Interviewer: A phenylalanine sits among leucines on a helix of our target, a 4-vinyl reductase 4VR domain-containing protein from Methanothermobacter.

The target sequence is MYDVGDLVVERPSLGTMTDIKLFRILRFMPYSIIGEGANGILYKSGKDLGRSMGLKNTDEAVKFLHDNRVGELEILEENPYRLRVDECLSCAGLPASGKALCHFEGGLLAGILESMSGRLVDLREVRCWGLGDRTCEFREFVR

The starting minibinder is GYTIKDLIKAIVDSVLEYLEARRLKPKEKVVKYLKKILEVLDKVDDSITQEQVDRIVSLVEDVKNS

Predicted starting complex, target first:
Amino acid sequence: MYDVGDLVVERPSLGTMTDIKLFRILRFMPYSIIGEGANGILYKSGKDLGRSMGLKNTDEAVKFLHDNRVGELEILEENPYRLRVDECLSCAGLPASGKALCHFEGGLLAGILESMSGRLVDLREVRCWGLGDRTCEFREFVR
Amino acid sequence: GYTIKDLIKAIVDSVLEYLEARRLKPKEKVVKYLKKILEVLDKVDDSITQEQVDRIVSLVEDVKNS
Repeated sequence: MYDVGDLVVERPSLGTMTDIKLFRILRFMPYSIIGEGANGILYKSGKDLGRSMGLKNTDEAVKFLHDNRVGELEILEENPYRLRVDECLSCAGLPASGKALCHFEGGLLAGILESMSGRLVDLREVRCWGLGDRTCEFREFVR
Repeated sequence: GYTIKDLIKAIVDSVLEYLEARRLKPKEKVVKYLKKILEVLDKVDDSITQEQVDRIVSLVEDVKNS
């Protein structure tokens, strides 16, 4: 868990505004209440939200993440999906902790991809600032 | 469209829904603090003020100390 002093935001294109730091404070707060169970709650929260957006194609997904400062999305592969997110809202600039952090964004992207594809999609984060990387990468997996 | 405050609200709502769905009784103070965070977020217009940030940070610390 991070305290306020650890919430360094490194986002040269998408910004480091006060509301972004507040997002991170509240994004990490659930661990104080739920513990590690928060990972699943964050993923589900993102997925429900992503499903609700009705985004129809890659260009809309990229624009949505950019315009709402969630991150710079690139779809690297489809079927199975492999995605890169630079300047990720949850994690860009945070020190490594040995854990992938972007459960909310993983859910959000999964929900968006379900809306686009009409099929179930689940994502696992395989690169993250929390793991010592300087980008986020998500890969589709089968449950 | 969506904003960062809408993303935050989705997270806080999901935590509240989780706590309410559990068979274990949650601490009333934690639920109270989470609802107060939502009240502050509901009053945010185009941008959050420093006063609103300070209030939410204080409420988060109250949650962490519960």

How do they meet?

Designer: That residue is the target's Phe23, and the binder's first helix lies across it, with two more helices alongside. All structures and outcomes here are model predictions, so experiments might disagree. Each variant is compared with the reference, the best design so far.

Interviewer: Will phenylalanine in place of the binder's Tyr2, glutamine in place of Ala10 and glutamine in place of Lys64 let it engage more strongly?

Designer: Yes, in the prediction, so this becomes the reference. Phe2 gives up a hydrogen bond to the target's Ser52, keeps Leu49, Met53 and Phe64, and adds Asn68. Gln10 adds a hydrogen bond to the backbone of target Ser45 and rests on Leu49. Gln64 leaves target Met1 and only grazes Ser32. No swap can take sole credit.

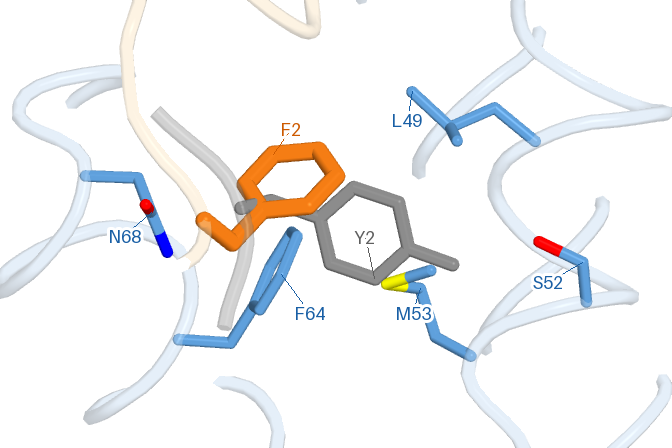
Phenylalanine in place of Tyr2 near Leu49, Met53 and Phe64, with the old side chain gray, the new one orange and target residues blue. These views use one predicted model apiece and draw its polar contacts as dashes; the description keeps to bonds found in a majority of the models.

Interviewer: Do tryptophan in place of Lys5, alanine in place of Gln10 and methionine in place of Ile37 strengthen the hold?

Designer: No, predicted binding gets weaker. Trp5 finds the target's Leu22, and Met37 spreads from Leu26 to Leu22 and Ile25. But alanine cannot make Gln10's extra hydrogen bond or reach Leu49, and the binder shifts position.

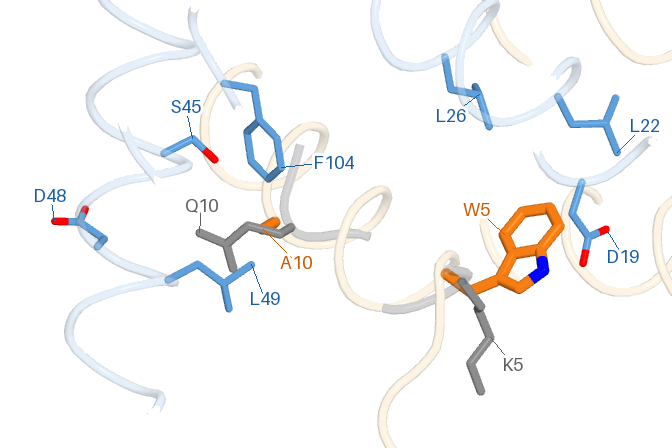
Alanine in place of Gln10 and tryptophan in place of Lys5, with target Leu22, Ser45 and Leu49.

Interviewer: Is binding impaired by glutamate in place of Pro26, methionine in place of Ile37 and glutamate in place of Lys43?

Designer: Not at all; it's predicted to improve, and all three carry forward. Flexible Met37 now lies against the target's Met29, and binder Lys27 gains a hydrogen bond to the backbone of target Ile33. Neither glutamate makes lasting contact, so any contribution from them is probably indirect.

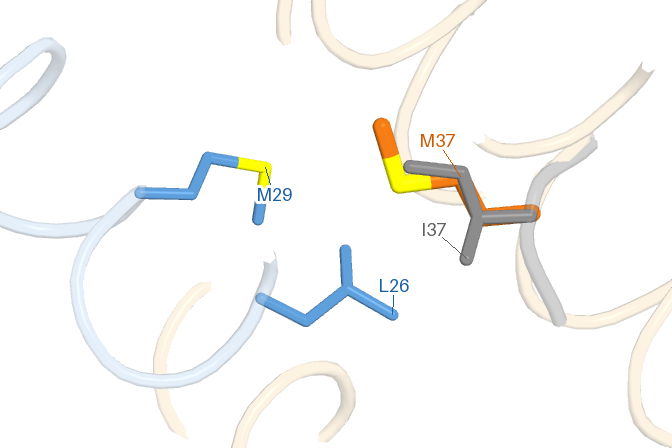
Methionine in place of Ile37, beside target Leu26 and Met29.

Interviewer: Take tryptophan in place of Lys5, alanine in place of Gln10 and alanine in place of Glu28. Is the effect on affinity positive, negative or null?

Designer: Strongly negative, as computed. Trp5 meets the target's Asp19 and Leu22, while position 28 stays clear of it. Removing Gln10 again costs side-chain hydrogen bonding to target Ser45 and contact with Leu49. The binder moves, and its Lys27 bond goes too.

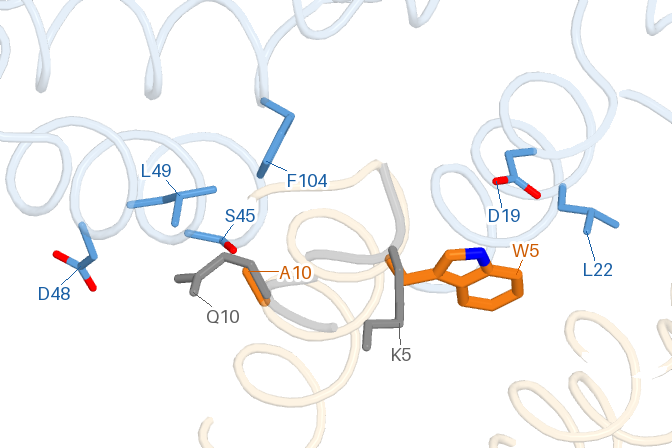
Alanine in place of Gln10 and tryptophan in place of Lys5, with target Asp19, Leu22 and Ser45.

Interviewer: Will tryptophan in place of Lys5, with lysine in place of Gln64, give stronger engagement?

Designer: Yes, the model expects so, making this the reference. Lys5 had no stable partner, whereas the broad tryptophan ring covers the target's Asp19, Leu22 and Phe23. Lys64 stays off the target. Since Gln10 is retained here, I suspect its removal hurt the earlier tryptophan variants.

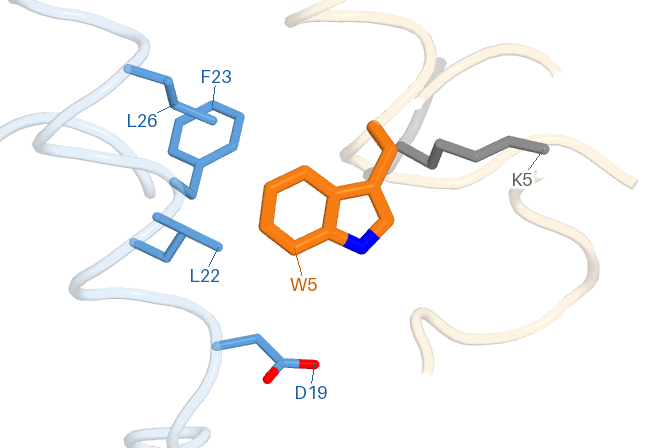
Tryptophan in place of Lys5, near target Asp19, Leu22 and Phe23.

Interviewer: Do arginine in place of Tyr18 and methionine in place of Ile48 tighten the grip?

Designer: No, predicted binding is far weaker, and the model cannot place the binder reliably. Tyr18 lay on the target's Ile34 and Ile41, an oily surface that probably suits a charge poorly. Ile48 only skimmed target Asp19 and Leu22.

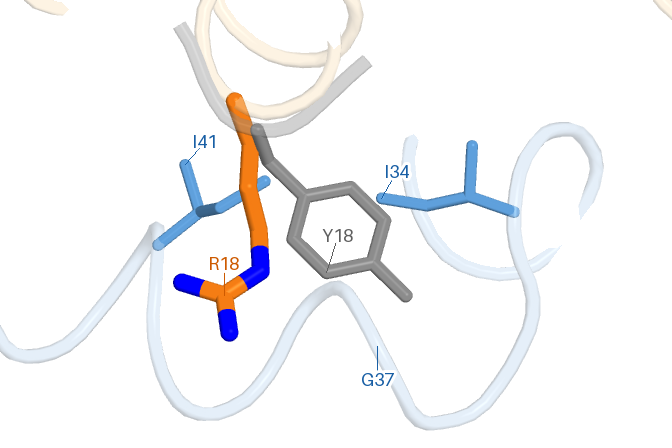
Arginine in place of Tyr18, by target Ile34 and Ile41.

Interviewer: Does binding suffer with methionine in place of Ile4, histidine in place of Val30 and asparagine in place of Ile48?

Designer: Yes, it's predicted to suffer. Met4 keeps the target's Phe23 and Leu89 and adds Asp19 and Arg69, His30 still touches Ile33, and Asn48 has no lasting partner. However, binder Trp5 loses Phe23, and Ile8 loses target Leu26 and Arg27. The longer side chain may disturb its neighbours.

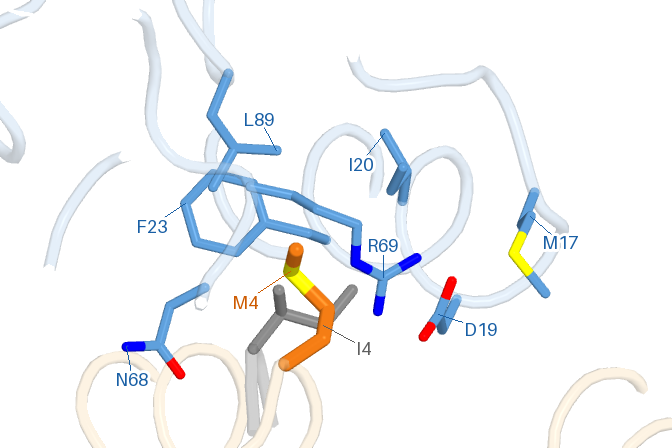
Methionine in place of Ile4, among target Asp19, Phe23, Arg69 and Leu89.

Interviewer: Which way does affinity go with isoleucine in place of Phe2, asparagine in place of Ser14 and alanine in place of Val30?

Designer: Sharply down in the prediction, with no dependable binding arrangement. The swaps remove the ring against the target's Met53 and Phe64, the hydroxyl bonded to Ser45, and some of the bulk against Ile33. Any of these could matter.

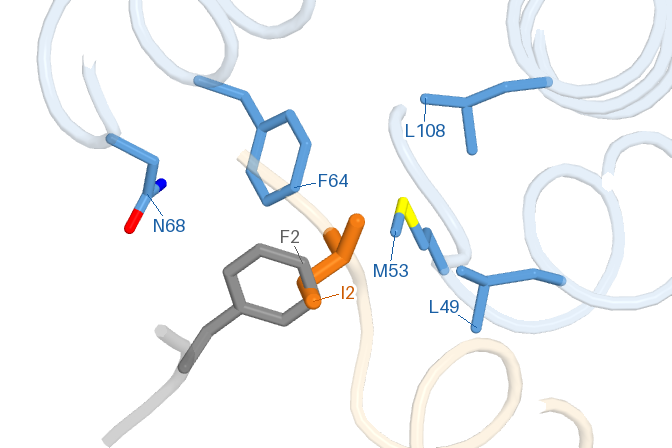
Isoleucine in place of Phe2, overlaid on the reference's pose near target Met53, Phe64 and Asn68.

Interviewer: Will alanine in place of Val60 and isoleucine in place of Val63 help the binder engage?

Designer: No, modelled engagement is much weaker. On the third helix, Val60 brushed the target's Ile25 and Leu26, and Val63 touched Ile33. Neither replacement keeps contact, and the binder shifts. Perhaps these valines help seat the helix bundle.

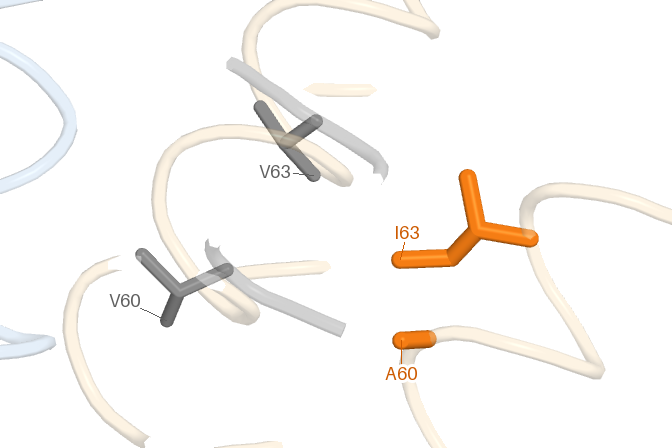
Alanine in place of Val60 and isoleucine in place of Val63, with the old binder overlaid on the new pose and no target residue near enough to draw.

Interviewer: Do tyrosine in place of Ile4, methionine in place of Trp5 and methionine in place of Leu7 strengthen binding?

Designer: No, it's expected to weaken. Tyr4 hydrogen-bonds to the target's Asp19 but loses Leu89, and Met7 adds Val70 to Phe23 and Phe104. Met5 keeps none of the tryptophan's contacts, which may outweigh those gains.

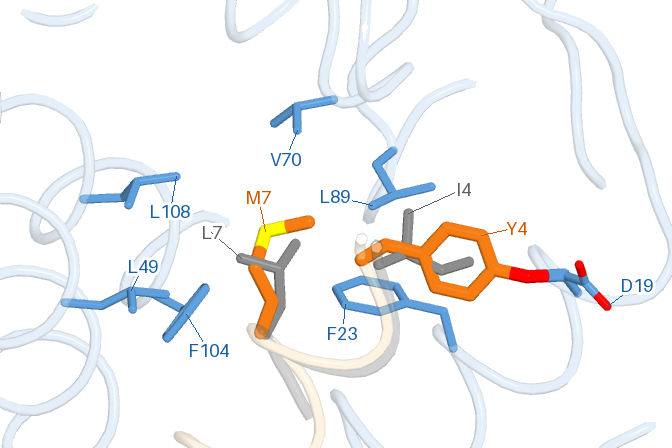
Methionine in place of Leu7 and tyrosine in place of Ile4, with target Asp19, Phe23 and Phe104.

Interviewer: Is binding impaired by leucine in place of Ile4 and tyrosine in place of Leu7?

Designer: Yes, according to the model. Leu4 keeps the target's Phe23 and Leu89. Tyr7 keeps Phe23 and Phe104, reaches Leu89 and hydrogen-bonds to Glu105. The contacts don't explain the decline.

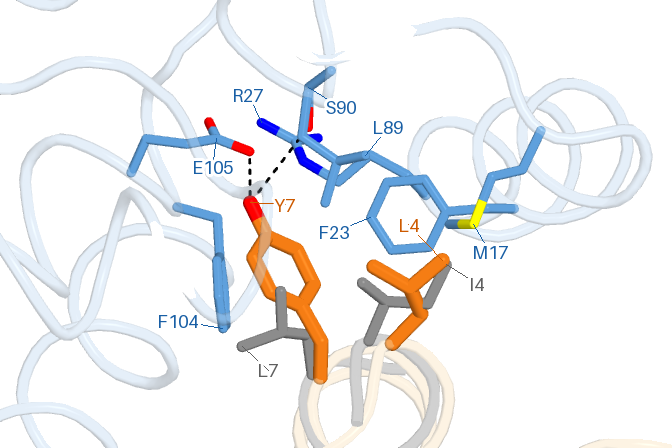
Tyrosine in place of Leu7 and leucine in place of Ile4, near target Phe23, Leu89, Phe104 and Glu105.

Interviewer: What is the effect of serine in place of Phe2 and methionine in place of Val15?

Designer: Very negative for predicted affinity, and the binder's placement becomes uncertain. Small, polar serine is unlikely to cover the target's Met53 and Phe64. Methionine may also be too long where Val15 nestled against target Pro30, Ile33 and Ile34.

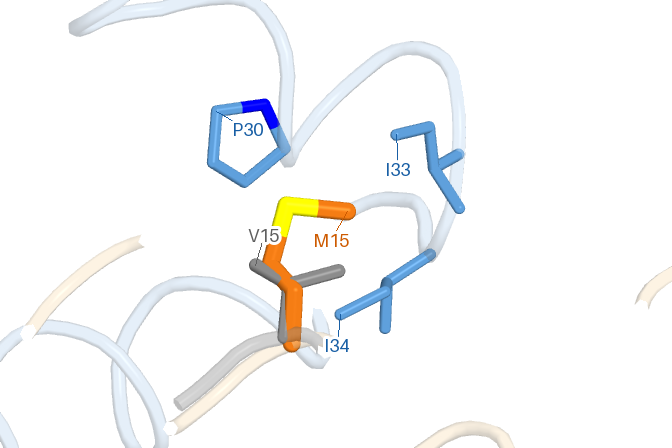
Methionine in place of Val15, overlaid on the reference's pose by target Pro30, Ile33 and Ile34.

Interviewer: Will phenylalanine in place of Leu7, valine in place of Tyr18 and isoleucine in place of Leu34 make engagement stronger?

Designer: No, far weaker, as computed. Phe7 extends to the target's Leu49, Phe64, Val70 and Leu108, Val18 keeps Ile34 and Ile41, and the binder's new Ile34 trades target Ile33 for Met29. Yet binder Val15, Lys27 and Met37 all lose contacts. Touching more at one spot may cost fit elsewhere.

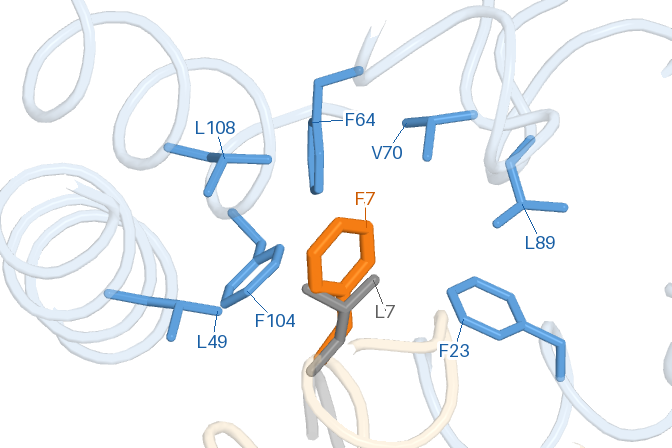
Phenylalanine in place of Leu7, among target Phe23, Phe64, Phe104 and Leu108.

Interviewer: Is the hold strengthened by tryptophan in place of Phe2, serine in place of Leu7 and glutamate in place of Val53?

Designer: No, the predicted hold is much weaker. Trp2 adds the target's Val70, but Ser7 loses Phe23 and Glu53 loses Leu22. The binder is displaced, and its Gln10 no longer bonds to the backbone of target Ser45. Making two hydrophobic contacts polar is a plausible cause.

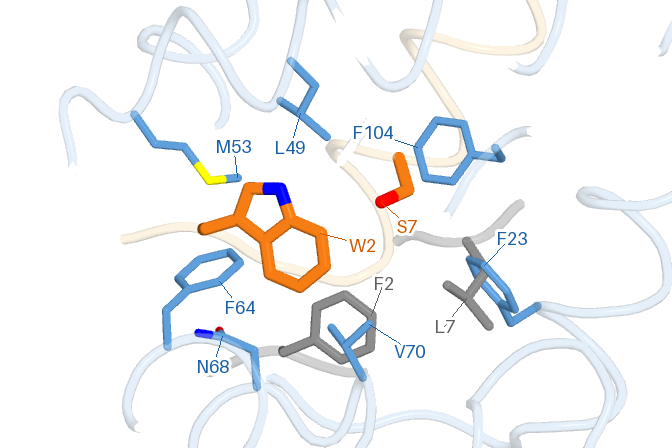
Tryptophan in place of Phe2 and serine in place of Leu7 near target Phe23, Phe64 and Phe104, with the old binder overlaid on the new pose.

Interviewer: Is binding harmed by leucine in place of Phe2, leucine in place of Gln10 and arginine in place of Leu19?

Designer: Yes, severely in the model, which finds no convincing fit. Position 2 loses its ring, Leu10's side chain cannot hydrogen-bond to the target's Ser45, and Arg19 brings a charge where leucine met target Ile33. Their effects can't be separated.

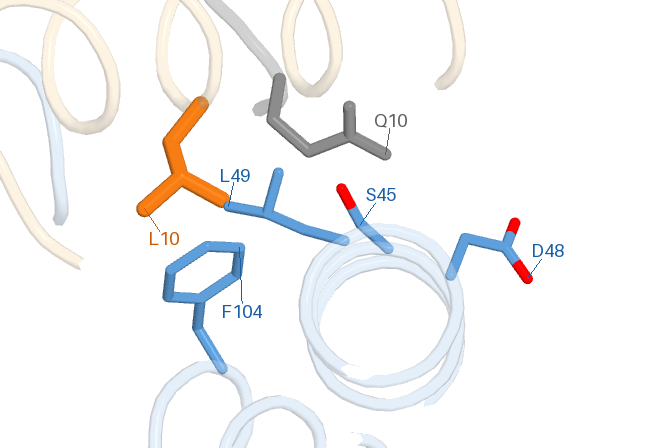
Leucine in place of Gln10, overlaid on the reference's pose by target Ser45 and Leu49.

Interviewer: Are methionine in place of Phe2, arginine in place of Leu7 and leucine in place of Met37 positive, negative or neutral for affinity?

Designer: Heavily negative by prediction, without a trustworthy pose. Arginine would put a charge between the target's Phe23 and Phe104, which is probably costly. The ring at position 2 also goes, as does the methionine against target Leu26 and Met29.

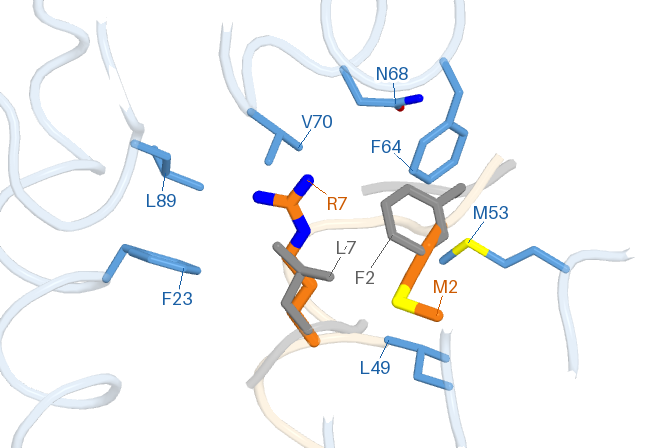
Arginine in place of Leu7 and methionine in place of Phe2, overlaid on the reference's pose near target Phe23, Met53 and Phe64.

Interviewer: Will valine in place of Ile11 and leucine in place of Met37 let the binder engage more strongly?

Designer: No, predicted engagement drops steeply, and the binder has no settled position. Ile11 sat centrally against the target's Arg27, Pro30, Leu42 and Phe104, so shortening it may leave a gap. Leu37 could share the blame, since both variants carrying it fare badly.

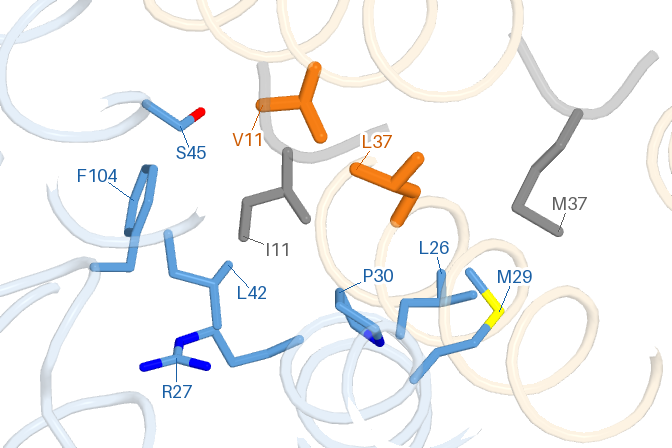
Valine in place of Ile11 and leucine in place of Met37, overlaid on the reference's pose with target Leu26, Met29, Pro30 and Leu42.

Interviewer: Which design comes out best overall?

Designer: The one that gained Trp5 and restored Lys64, while carrying Phe2, Gln10, Glu26, Met37 and Glu43. It is predicted to bind far better than the start, with a confidently modelled interface.

Its sequence is GFTIWDLIKQIVDSVLEYLEARRLKEKEKVVKYLKKMLEVLDEVDDSITQEQVDRIVSLVEDVKNS

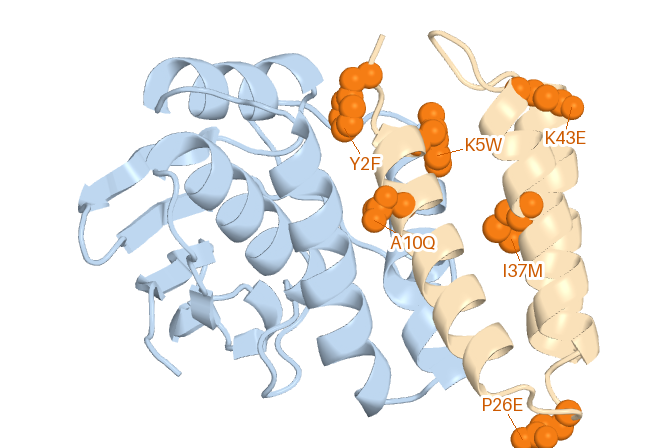
The final complex, with the target pale blue, the binder pale orange and side chains that differ from the start as orange spheres.

Interviewer: What does this target want from a binder?

Designer: The predictions favor a closely fitted hydrophobic face, though swaps came in groups, so individual preferences are inferences. The binder's Ile4, Leu7, Ile8 and Ile11 supply medium-sized aliphatic side chains around the target's Phe23 and Phe104. Rings suit the edges: binder Phe2 on target Met53 and Phe64, Trp5 by Leu22 and Phe23, and Tyr18 on Ile34 and Ile41.

Binder Gln10 and Ser14 provide hydrogen bonds to target Ser45. Binder Val15, Leu19, Val30, Leu34 and Val63 cover target Ile33, while Met37 lies on Leu26 and Met29.

The predictions argue against putting charged or small polar residues on those oily patches, trimming Gln10 or Ile11, or enlarging Leu7 merely to touch more of the target.